The target was TssJ, a lipoprotein of the bacterial type VI secretion system. The site lay mostly along its β-strands and took in a short loop, presenting a mix of nonpolar, polar and positively charged side chains.

Target sequence: MLHRRDFLMVIGATGLISGCMSGPPKSSTVTVAAVGQAGMNLAADGGERPVTLLILRLKDVGKFNAADSFALQDPAATLGADLVGSDQITIAPGKSASKTVAFPPEATFLGLVALFREPGGRTWRRTAQIRPESTVTANVTLNRGGMALALA

The starting design, a 76-residue minibinder: MEEKKRKLFDIFKNGNMEELLKRLKEIKEIVAEEAGISVDEVEAQAPDNFDAEKGELVFIYWTKDGQGRTVIIKEQ

Predicted starting complex, target first:
Amino acid sequence: MLHRRDFLMVIGATGLISGCMSGPPKSSTVTVAAVGQAGMNLAADGGERPVTLLILRLKDVGKFNAADSFALQDPAATLGADLVGSDQITIAPGKSASKTVAFPPEATFLGLVALFREPGGRTWRRTAQIRPESTVTANVTLNRGGMALALA
Amino acid sequence: MEEKKRKLFDIFKNGNMEELLKRLKEIKEIVAEEAGISVDEVEAQAPDNFDAEKGELVFIYWTKDGQGRTVIIKEQ
């Protein structure tokens, strides 16, 4: 009963619904194009492993920016409703990798997490705003200084 | 306009990051020149912002002291 009355009351305010009847905006296309330089992921023993790069589709960056890298290894648990979806790629030292991801219109932020073995003071996360219906290339560089991002 | 800078900007306009890997030495030289330091002082560099309309690339570079600094490279 309560839902039926609430539903009918919402329908009665049809002026705002007319805007929604024009259809929602389409998804954006984001291509993450990453390169890994040798020395990007050294351990204390001198061993080096590929970096996992998390590609997060976000509604908001508040929880993302507050989390540490360990928490973001489980982005669904850490980000809850802010997370629209996640993907990943793995970048070996001296290699490149890319992945194209659709961002639905509610996902207005790209969140990137580079899972370095020893993050230290290096930049291991970045965000960027994704405009609706855009086509974006996120150029990611992983090196001994951390992660850098240049959008095209 | 210098041809090296034009090719560098084309990498980001086209998203060709494999070409970036092939040109690391050349990019290091461009960054060092724009920063006014010797090439040997540049330990690492990475693009951190690209503005195609202004024709500007921002690079972060790191020196041996581990400090990251920025330099702006203009297409023209």
């Amino acid at each position: 009963m309560l839902h039926r009355r609430d539903f009918l009351m919402v329908i009665g305010a049809t002026g705002l619904i007319s805007g929604c009847m024009s259809g929602p905006p389409k998804s954006s296309t984001v291509t993450v194009a990453a390169v890994g330089q040798a020395g990007m992921n050294l351990a204390a023993d001198g061993g080096e492993r590929p970096v996992t790069l998390l590609i997060l589709r976000l509604k908001d960056v508040g929880k993302f920016n507050a989390a540490d890298s360990f928490a973001l290894q489980d982005p669904a648990a850490t980000l809850g409703a802010d997370l629209v979806g996640s993907d990943q790629i793995t970048i070996a030292p001296g290699k490149s990798a890319s992945k194209t991801v659709a961002f639905p219109p509610e996902a207005t932020f790209l969140g990137l997490v580079a899972l370095f073995r020893e993050p230290g003071g290096r930049t291991w996360r970045r965000t960027a705003q994704i405009r609706p219906e855009s086509t974006v290339t996120a150029n990611v560089t992983l090196n001994r200084g951390g992660m850098a991002l240049a959008l095209a | 306009m210098e041809e090296k800078k034009r090719k560098l900007f084309d990498i980001f306009k086209n998203g060709n990051m494999e070409e970036l890997l092939k040109r690391l030495k050349e990019i290091k030289e461009i960054v060092a020149e724009e920063a006014g330091i010797s090439v040997d002082e540049v330990e690492a560099q990475a693009p951190d912002n690209f503005d195609a309309e202004k024709g500007e690339l921002v690079f972060i570079y790191w020196t041996k002291d581990g400090q990251g600094r920025t330099v702006i490279i203009k297409e023209q």

All structures and binding outcomes here were computed, not measured. Each round made one or more substitutions in the current lead, meaning the best binder so far, which at first was the starting design.

## Round 1: Phe12, Ala44 and Phe50

In silico, the affinity of the Phe12Tyr, Ala44Gly and Phe50Arg variant fell far below the current lead's. The original residues had rested against the target's Asn139, Arg144 and Ala152, respectively, and the variant could not be placed reliably. Added polarity or a looser loop may have hurt, but the effects could not be separated.

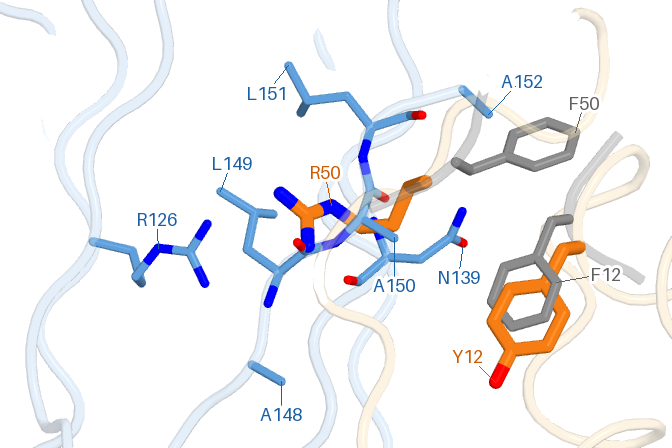
Phe50Arg and Phe12Tyr overlaid on the earlier pose, with old side chains gray, new ones orange and target residues, including Asn139 and Ala152, blue. Throughout, dashed lines are the polar contacts of just the one model drawn; the description keeps to bonds found in a majority of the models.

## Round 2: Pro47

Predicted binding by the Pro47Leu variant trailed far behind that of the current lead. Pro47, in the binder's first strand, had only grazed the target's Thr141, Ala148, Leu149 and Ala150, yet with leucine no dependable complex emerged. Such light contacts did not explain the loss; perhaps this particular sequence relied on proline's backbone restraint.

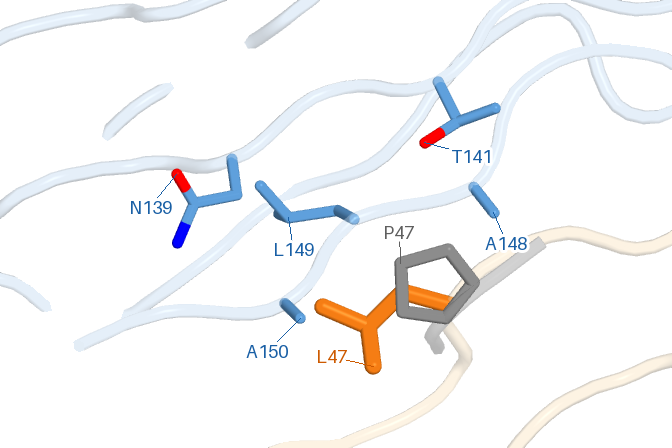
Pro47Leu overlaid on the earlier pose, near target Thr141 and Ala148 to Ala150.

## Round 3: Leu21

Introducing Leu21Phe into the binder sharply decreased its predicted affinity. Leu21, on the second helix, had nestled against the target's Val35 and Lys95, whereas the variant's position was uncertain. Phenylalanine is also hydrophobic, so its larger, flatter shape was the likely difficulty.

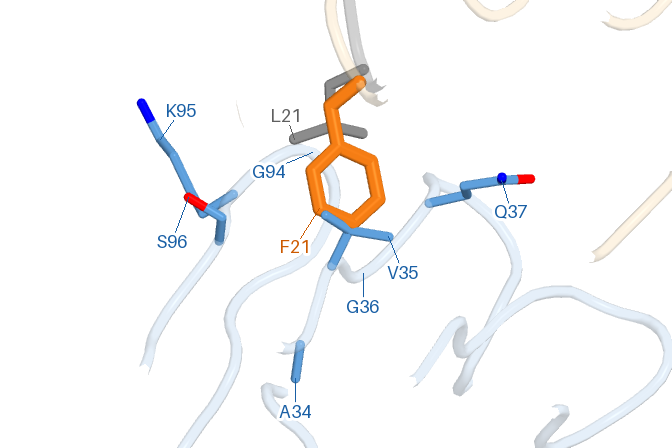
Leu21Phe overlaid on the earlier pose, near target Val35 and Lys95.

## Round 4: Leu21

The Leu21Lys variant's computed affinity declined steeply relative to the current lead, and no convincing arrangement was found. Lysine would have put a positive charge against the target's nonpolar Val35 and near its like-charged Lys95, probably a poor exchange for leucine's packing.

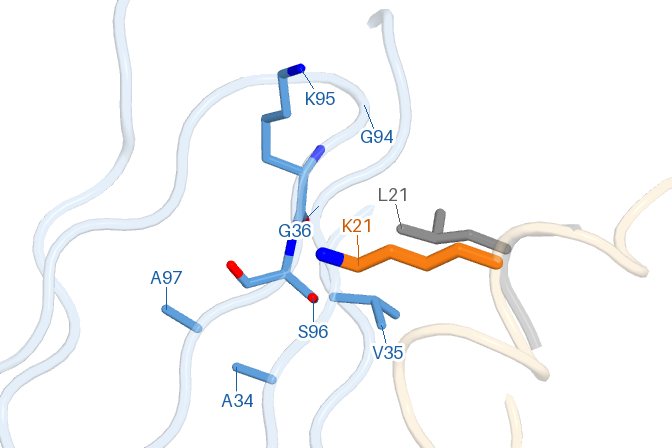
Leu21Lys overlaid on the earlier pose, beside target Val35, Gly94 and Lys95.

## Round 5: Met17, Leu21 and Asn49

With Met17Leu, Leu21Gln and Asn49Met, modelled binding fell far short of the current lead's. Binder Met17, a helical turn from Leu21, had covered the target's Ala33, Val35 and Asn139, while binder Asn49 had merely brushed the target's Leu149 and Ala150. The variant had no trustworthy placement. A polar glutamine at position 21 was a plausible cause, though it was not tested alone.

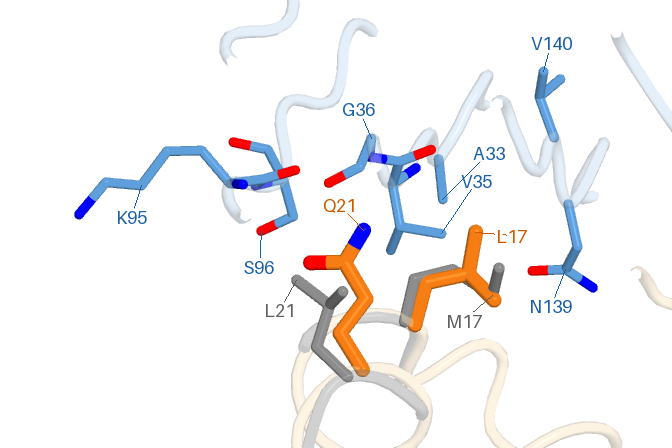
Met17Leu and Leu21Gln overlaid on the earlier pose, near target Ala33, Val35 and Lys95.

## Round 6: Glu43, Ala44 and Gly68

Introducing Glu43Asp, Ala44Asp and Gly68Phe greatly reduced predicted affinity. In a binder loop, Glu43 had formed a salt bridge with the target's Arg144, against which binder Ala44 also lay. Gly68, in the binder's third strand, had made no lasting contact. Acids generally suit an arginine, so charge offered no simple explanation, and the modelled complex was too uncertain to supply another.

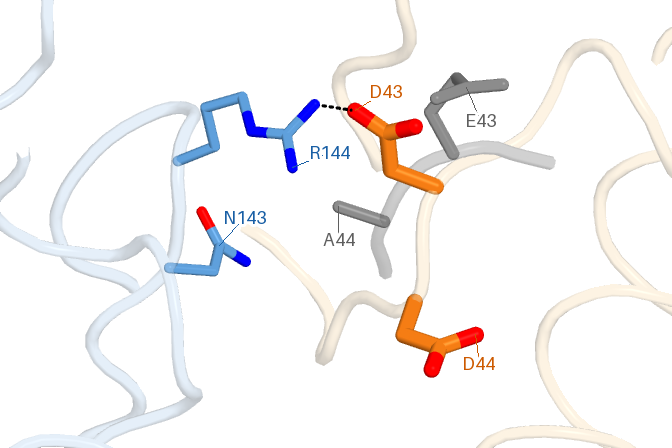
Ala44Asp and Glu43Asp with target Asn143 and Arg144.

## Round 7: Met17, Glu18 and Leu24

In silico, the Met17Glu, Glu18Asp and Leu24Glu variant lost affinity relative to the current lead. Along the binder's second helix, Met17 had covered the patch around target Val35, Glu18 had hydrogen-bonded to target Ser96, and Leu24 had leaned on target Gln37. No clear binding mode remained, possibly because hydrophobic side chains on this face had become acidic.

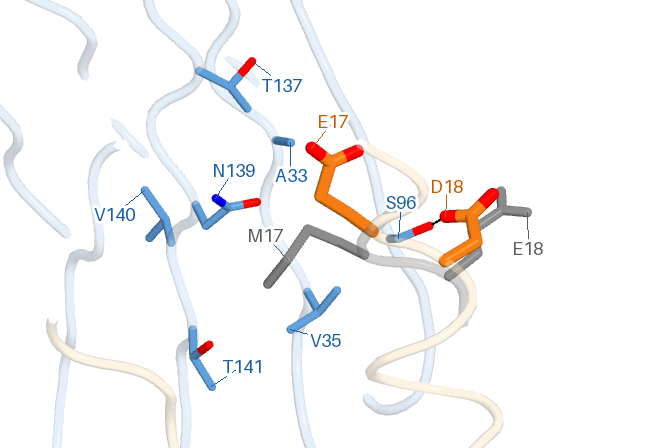
Met17Glu and Glu18Asp with target Ala33, Val35, Ser96 and Asn139.

## Round 8: Leu21

Binding by the Leu21Ser variant was predicted to be far weaker than the current lead's, and its position on the target was unresolved. Small, polar serine presumably could not fill the space leucine had occupied against the target's Val35 and Lys95.

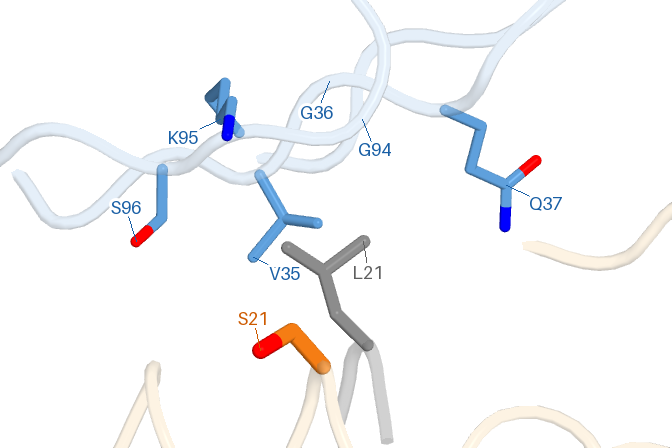
Leu21Ser with target Val35, Gly94 and Lys95.

## Round 9: Glu18, Leu24 and Glu43

Introducing Glu18Asp, Leu24Phe and Glu43Asp lowered the binder's computed affinity. Aspartate keeps glutamate's charge but is one carbon shorter, which may have strained the links to the target's Ser96 and Arg144, while phenylalanine added bulk where leucine had met target Gln37. Without a reliable structure, these remained conjectures. The starting design was still the current lead.

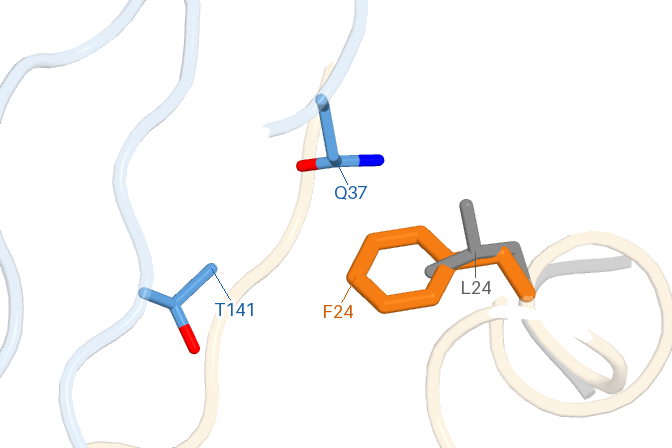
Leu24Phe with target Gln37 and Thr141.

## Round 10: Gln45, Pro47 and Gly68

In silico, the affinity of the Gln45Pro, Pro47Leu and Gly68Asn variant improved greatly over the current lead, and all three substitutions were carried forward. The backbone hydrogen bond from binder position 45 switched from the target's Asn143 to its Gln37. Leu47 settled against target Asn139 and Ala150, while Asn68 made no persistent contact.

Elsewhere, binder Phe12 gained a backbone hydrogen bond to target Asn139, binder Leu20 met target Val35 and Thr141, and binder Leu24 left target Gln37. This suggested that the binder had reseated, perhaps because proline stiffened the loop. Pro47Leu alone had fared badly, so its companions evidently mattered, although neither was isolated.

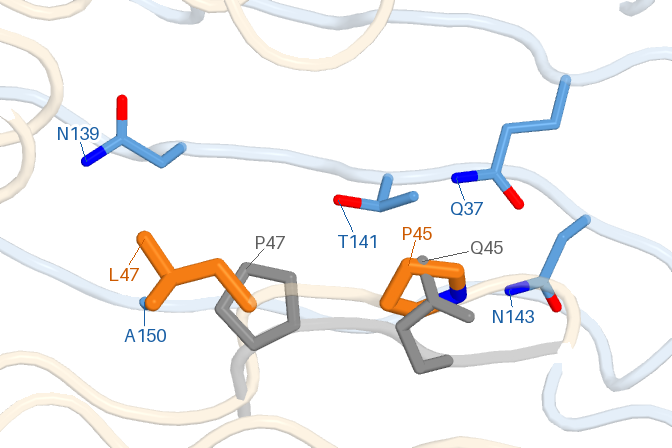
Pro47Leu and Gln45Pro with target Gln37, Asn139, Asn143 and Ala150.

## Round 11: Glu75

Predicted binding by the Glu75Leu variant surpassed that of the current lead, and the substitution was kept. Neither side chain at this position, near the binder's C-terminus, engaged the target steadily, and binder Leu47 lost its contact with target Asn139. The contacts did not account for the gain.

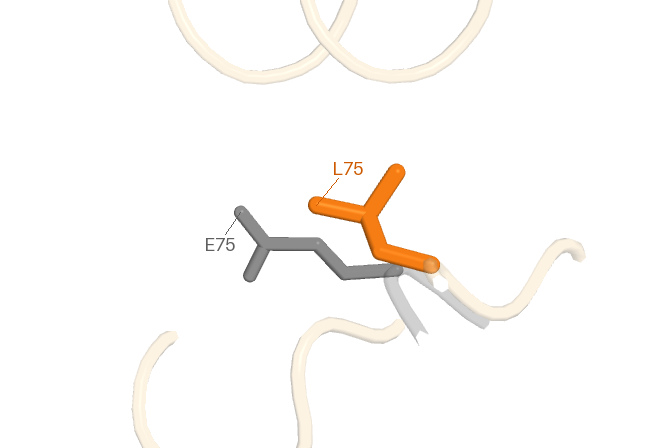
Glu75Leu, with no target residue near enough to be drawn.

## Round 12: Leu21

Introducing Leu21His caused a large drop in predicted affinity. Leucine had lain against the target's Val35, Gly94 and Lys95. Histidine still touched Gly94 and hydrogen-bonded to its backbone, but gave up the rest. The new polar bond apparently could not repay the lost hydrophobic packing.

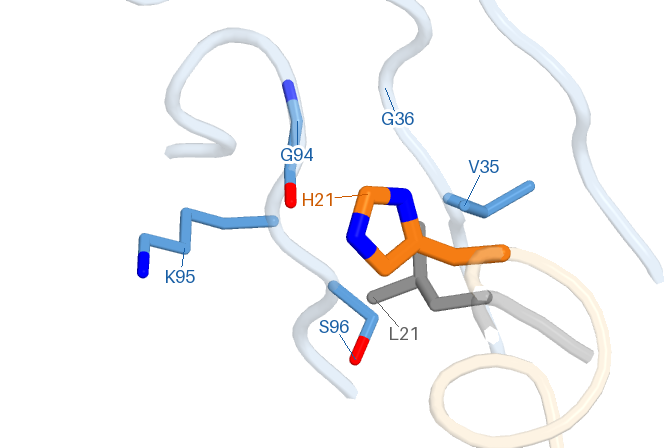
Leu21His with target Val35, Gly94 and Lys95.

## Round 13: Asp48

The Asp48Pro variant's modelled affinity sank far below the current lead's. Asp48, in the binder's first strand, had formed a salt bridge with the target's Arg126, and the variant yielded no credible complex. Proline removed both the negative charge and the backbone amide hydrogen, so lost attraction, a distorted strand or both could have been responsible.

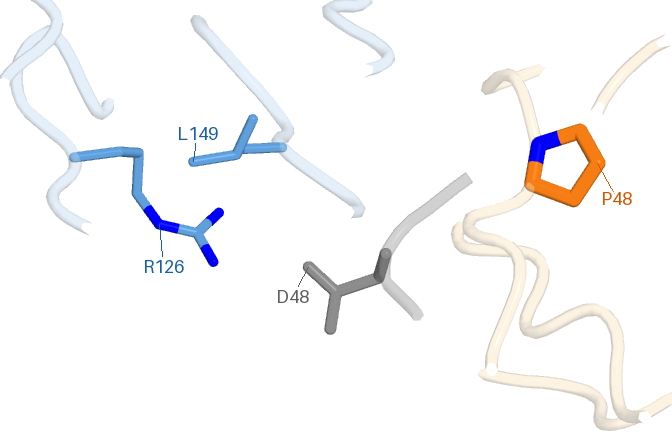
Asp48Pro overlaid on the earlier pose, near target Arg126 and Leu149.

## Round 14: Phe50

Computed binding by the Phe50Lys variant lagged far behind the current lead's. The aromatic ring had rested on Ala152, the target's last residue, and with lysine the binder could not be positioned with any certainty. A flexible, charged chain probably suited this nonpolar stretch poorly, consistent with the first round's variant containing Phe50Arg.

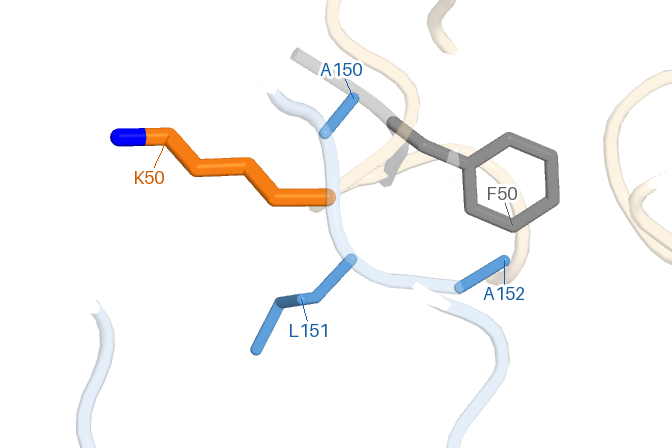
Phe50Lys overlaid on the earlier pose, near target Ala150, Leu151 and Ala152.

## Round 15: Glu43

Introducing Glu43Asn left predicted affinity essentially unchanged, and the current lead kept its glutamate. The salt bridge to the target's Arg144 gave way to a glancing contact. That bridge therefore seemed to contribute little, as often happens when water competes for the charged groups.

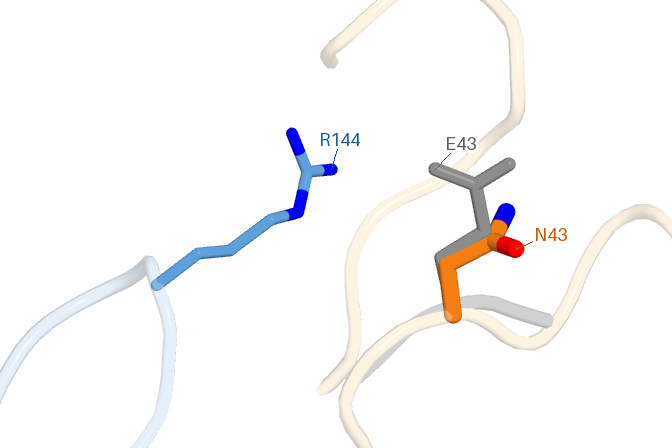
Glu43Asn with target Arg144.

## Round 16: Met17, Ala44 and Leu47

In silico, the Met17Val, Ala44Asp and Leu47Pro variant's affinity improved over the current lead, which it replaced. Val17 kept methionine's contacts with the target's Ala33, Val35 and Asn139 and added its Ala34. Asp44 traded alanine's packing and backbone hydrogen bond with target Asn143 for a salt bridge to target Arg144.

The restored Pro47 only skimmed the surface where leucine had pressed on target Ala150, but its neighbours engaged more fully. Binder Asp48 met target Ala148 and hydrogen-bonded to the backbone of target Leu149, and binder Phe50 reached target Leu151. Helix packing, charge pairing and a closer strand may each have helped.

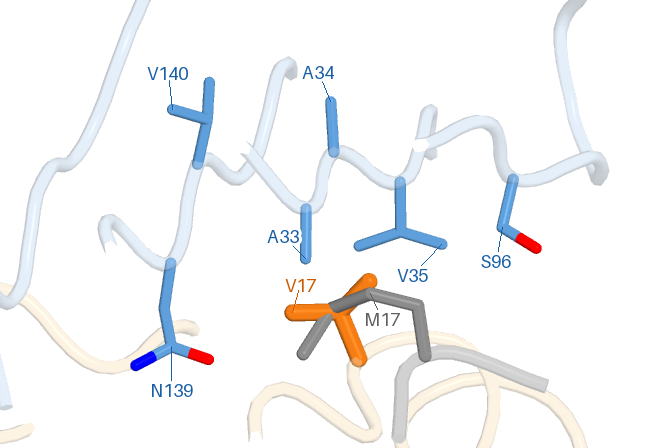
Met17Val with target Ala33, Ala34, Val35 and Asn139.

## Round 17: Val17

Predicted binding by the Val17Glu variant trailed the current lead's by a wide margin. Glutamate stayed on the target's Ala33 but left its Ala34, Val35 and Asn139, instead touching its Ser96 and Ala97 and hydrogen-bonding to its Ser98. Binder Leu20 also lost target Thr141. The charge seemed to avoid the nonpolar patch, and new contacts elsewhere, with target Asn143 and Ala150, did not compensate.

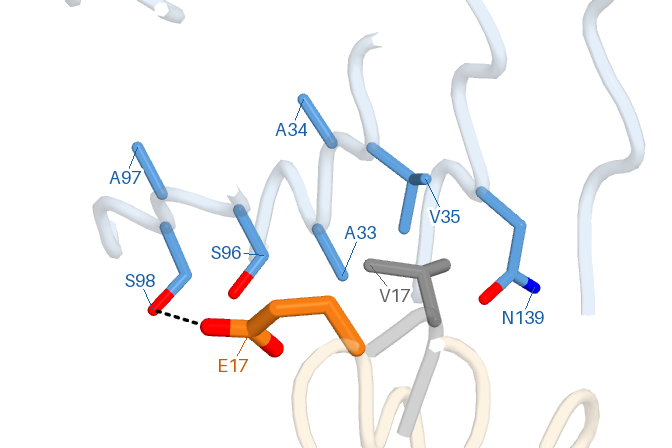
Val17Glu with target Ala33, Val35, Ser96 and Ser98.

## Round 18: Val17, Asp48 and Val71

Introducing Val17Phe, Asp48Arg and Val71Ile severely decreased computed affinity and left no well-defined complex. Arginine would have faced the target's Arg126 with a like charge in place of a salt bridge, and phenylalanine may have crowded valine's niche near target Val35. Binder Val71 had made no stable contact. No single substitution could be blamed.

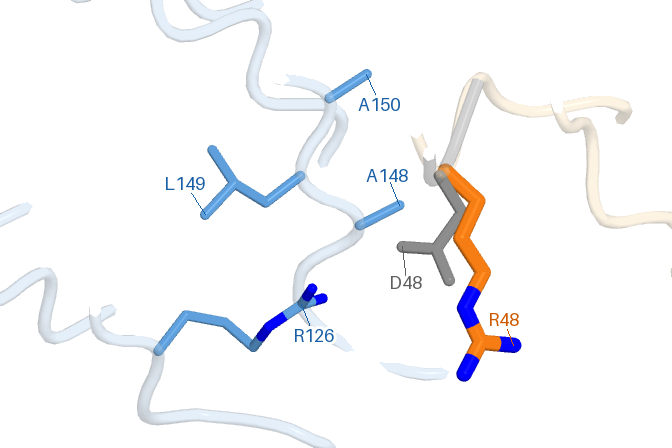
Asp48Arg overlaid on the earlier pose, near target Arg126, Ala148 and Leu149.

## The resulting design

The best design overall came from round 16: MEEKKRKLFDIFKNGNVEELLKRLKEIKEIVAEEAGISVDEVEDPAPDNFDAEKGELVFIYWTKDGQNRTVIIKLQ

It carried Met17Val, Ala44Asp, Gln45Pro, Gly68Asn and Glu75Leu, with position 47 back at proline. It was predicted to bind far better than the starting design, through an interface modelled with confidence.

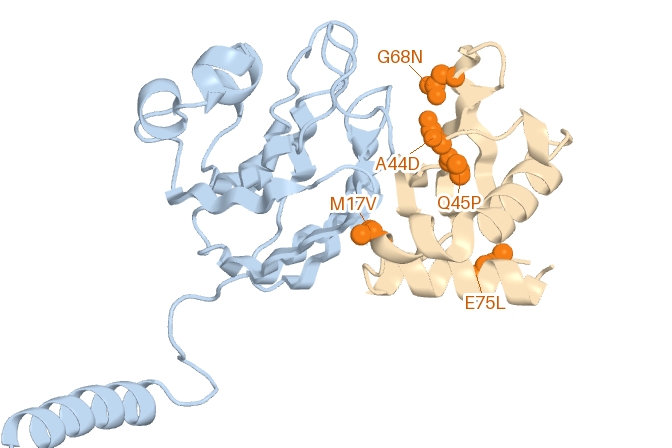
The whole final complex, with the target pale blue, the binder pale orange and side chains that differ from the start as orange spheres.

## What the predictions favored

Around the target's Val35, the predictions favored aliphatic side chains on the binder's second helix: valine at 17 and especially leucine at 21, where aromatic, charged and small polar replacements all fared much worse. They also favored phenylalanine at binder position 50, against the target's Leu151 and Ala152. Further packing came from binder Phe12 on target Asn139, binder Leu20 and Ala46 on target Thr141, and binder Trp62 on target Asn143 to Gly145, though none of these was tested alone.

Opposite the target's arginines, the favored design placed acids. Binder Asp48 paired with target Arg126, and binder Glu43 and Asp44 with target Arg144, although asparagine served about equally at 43. Binder Pro45 supplied a backbone hydrogen bond to target Gln37, but like Val17 and Asp44 it arrived only in a combination. Leucine at 75 was favored for reasons the contacts did not reveal.

The predictions argued against charge at binder positions 17, 21 and 50, against proline and probably arginine at 48, and against exchanging hydrophobic packing around the target's Val35 for a hydrogen bond nearby.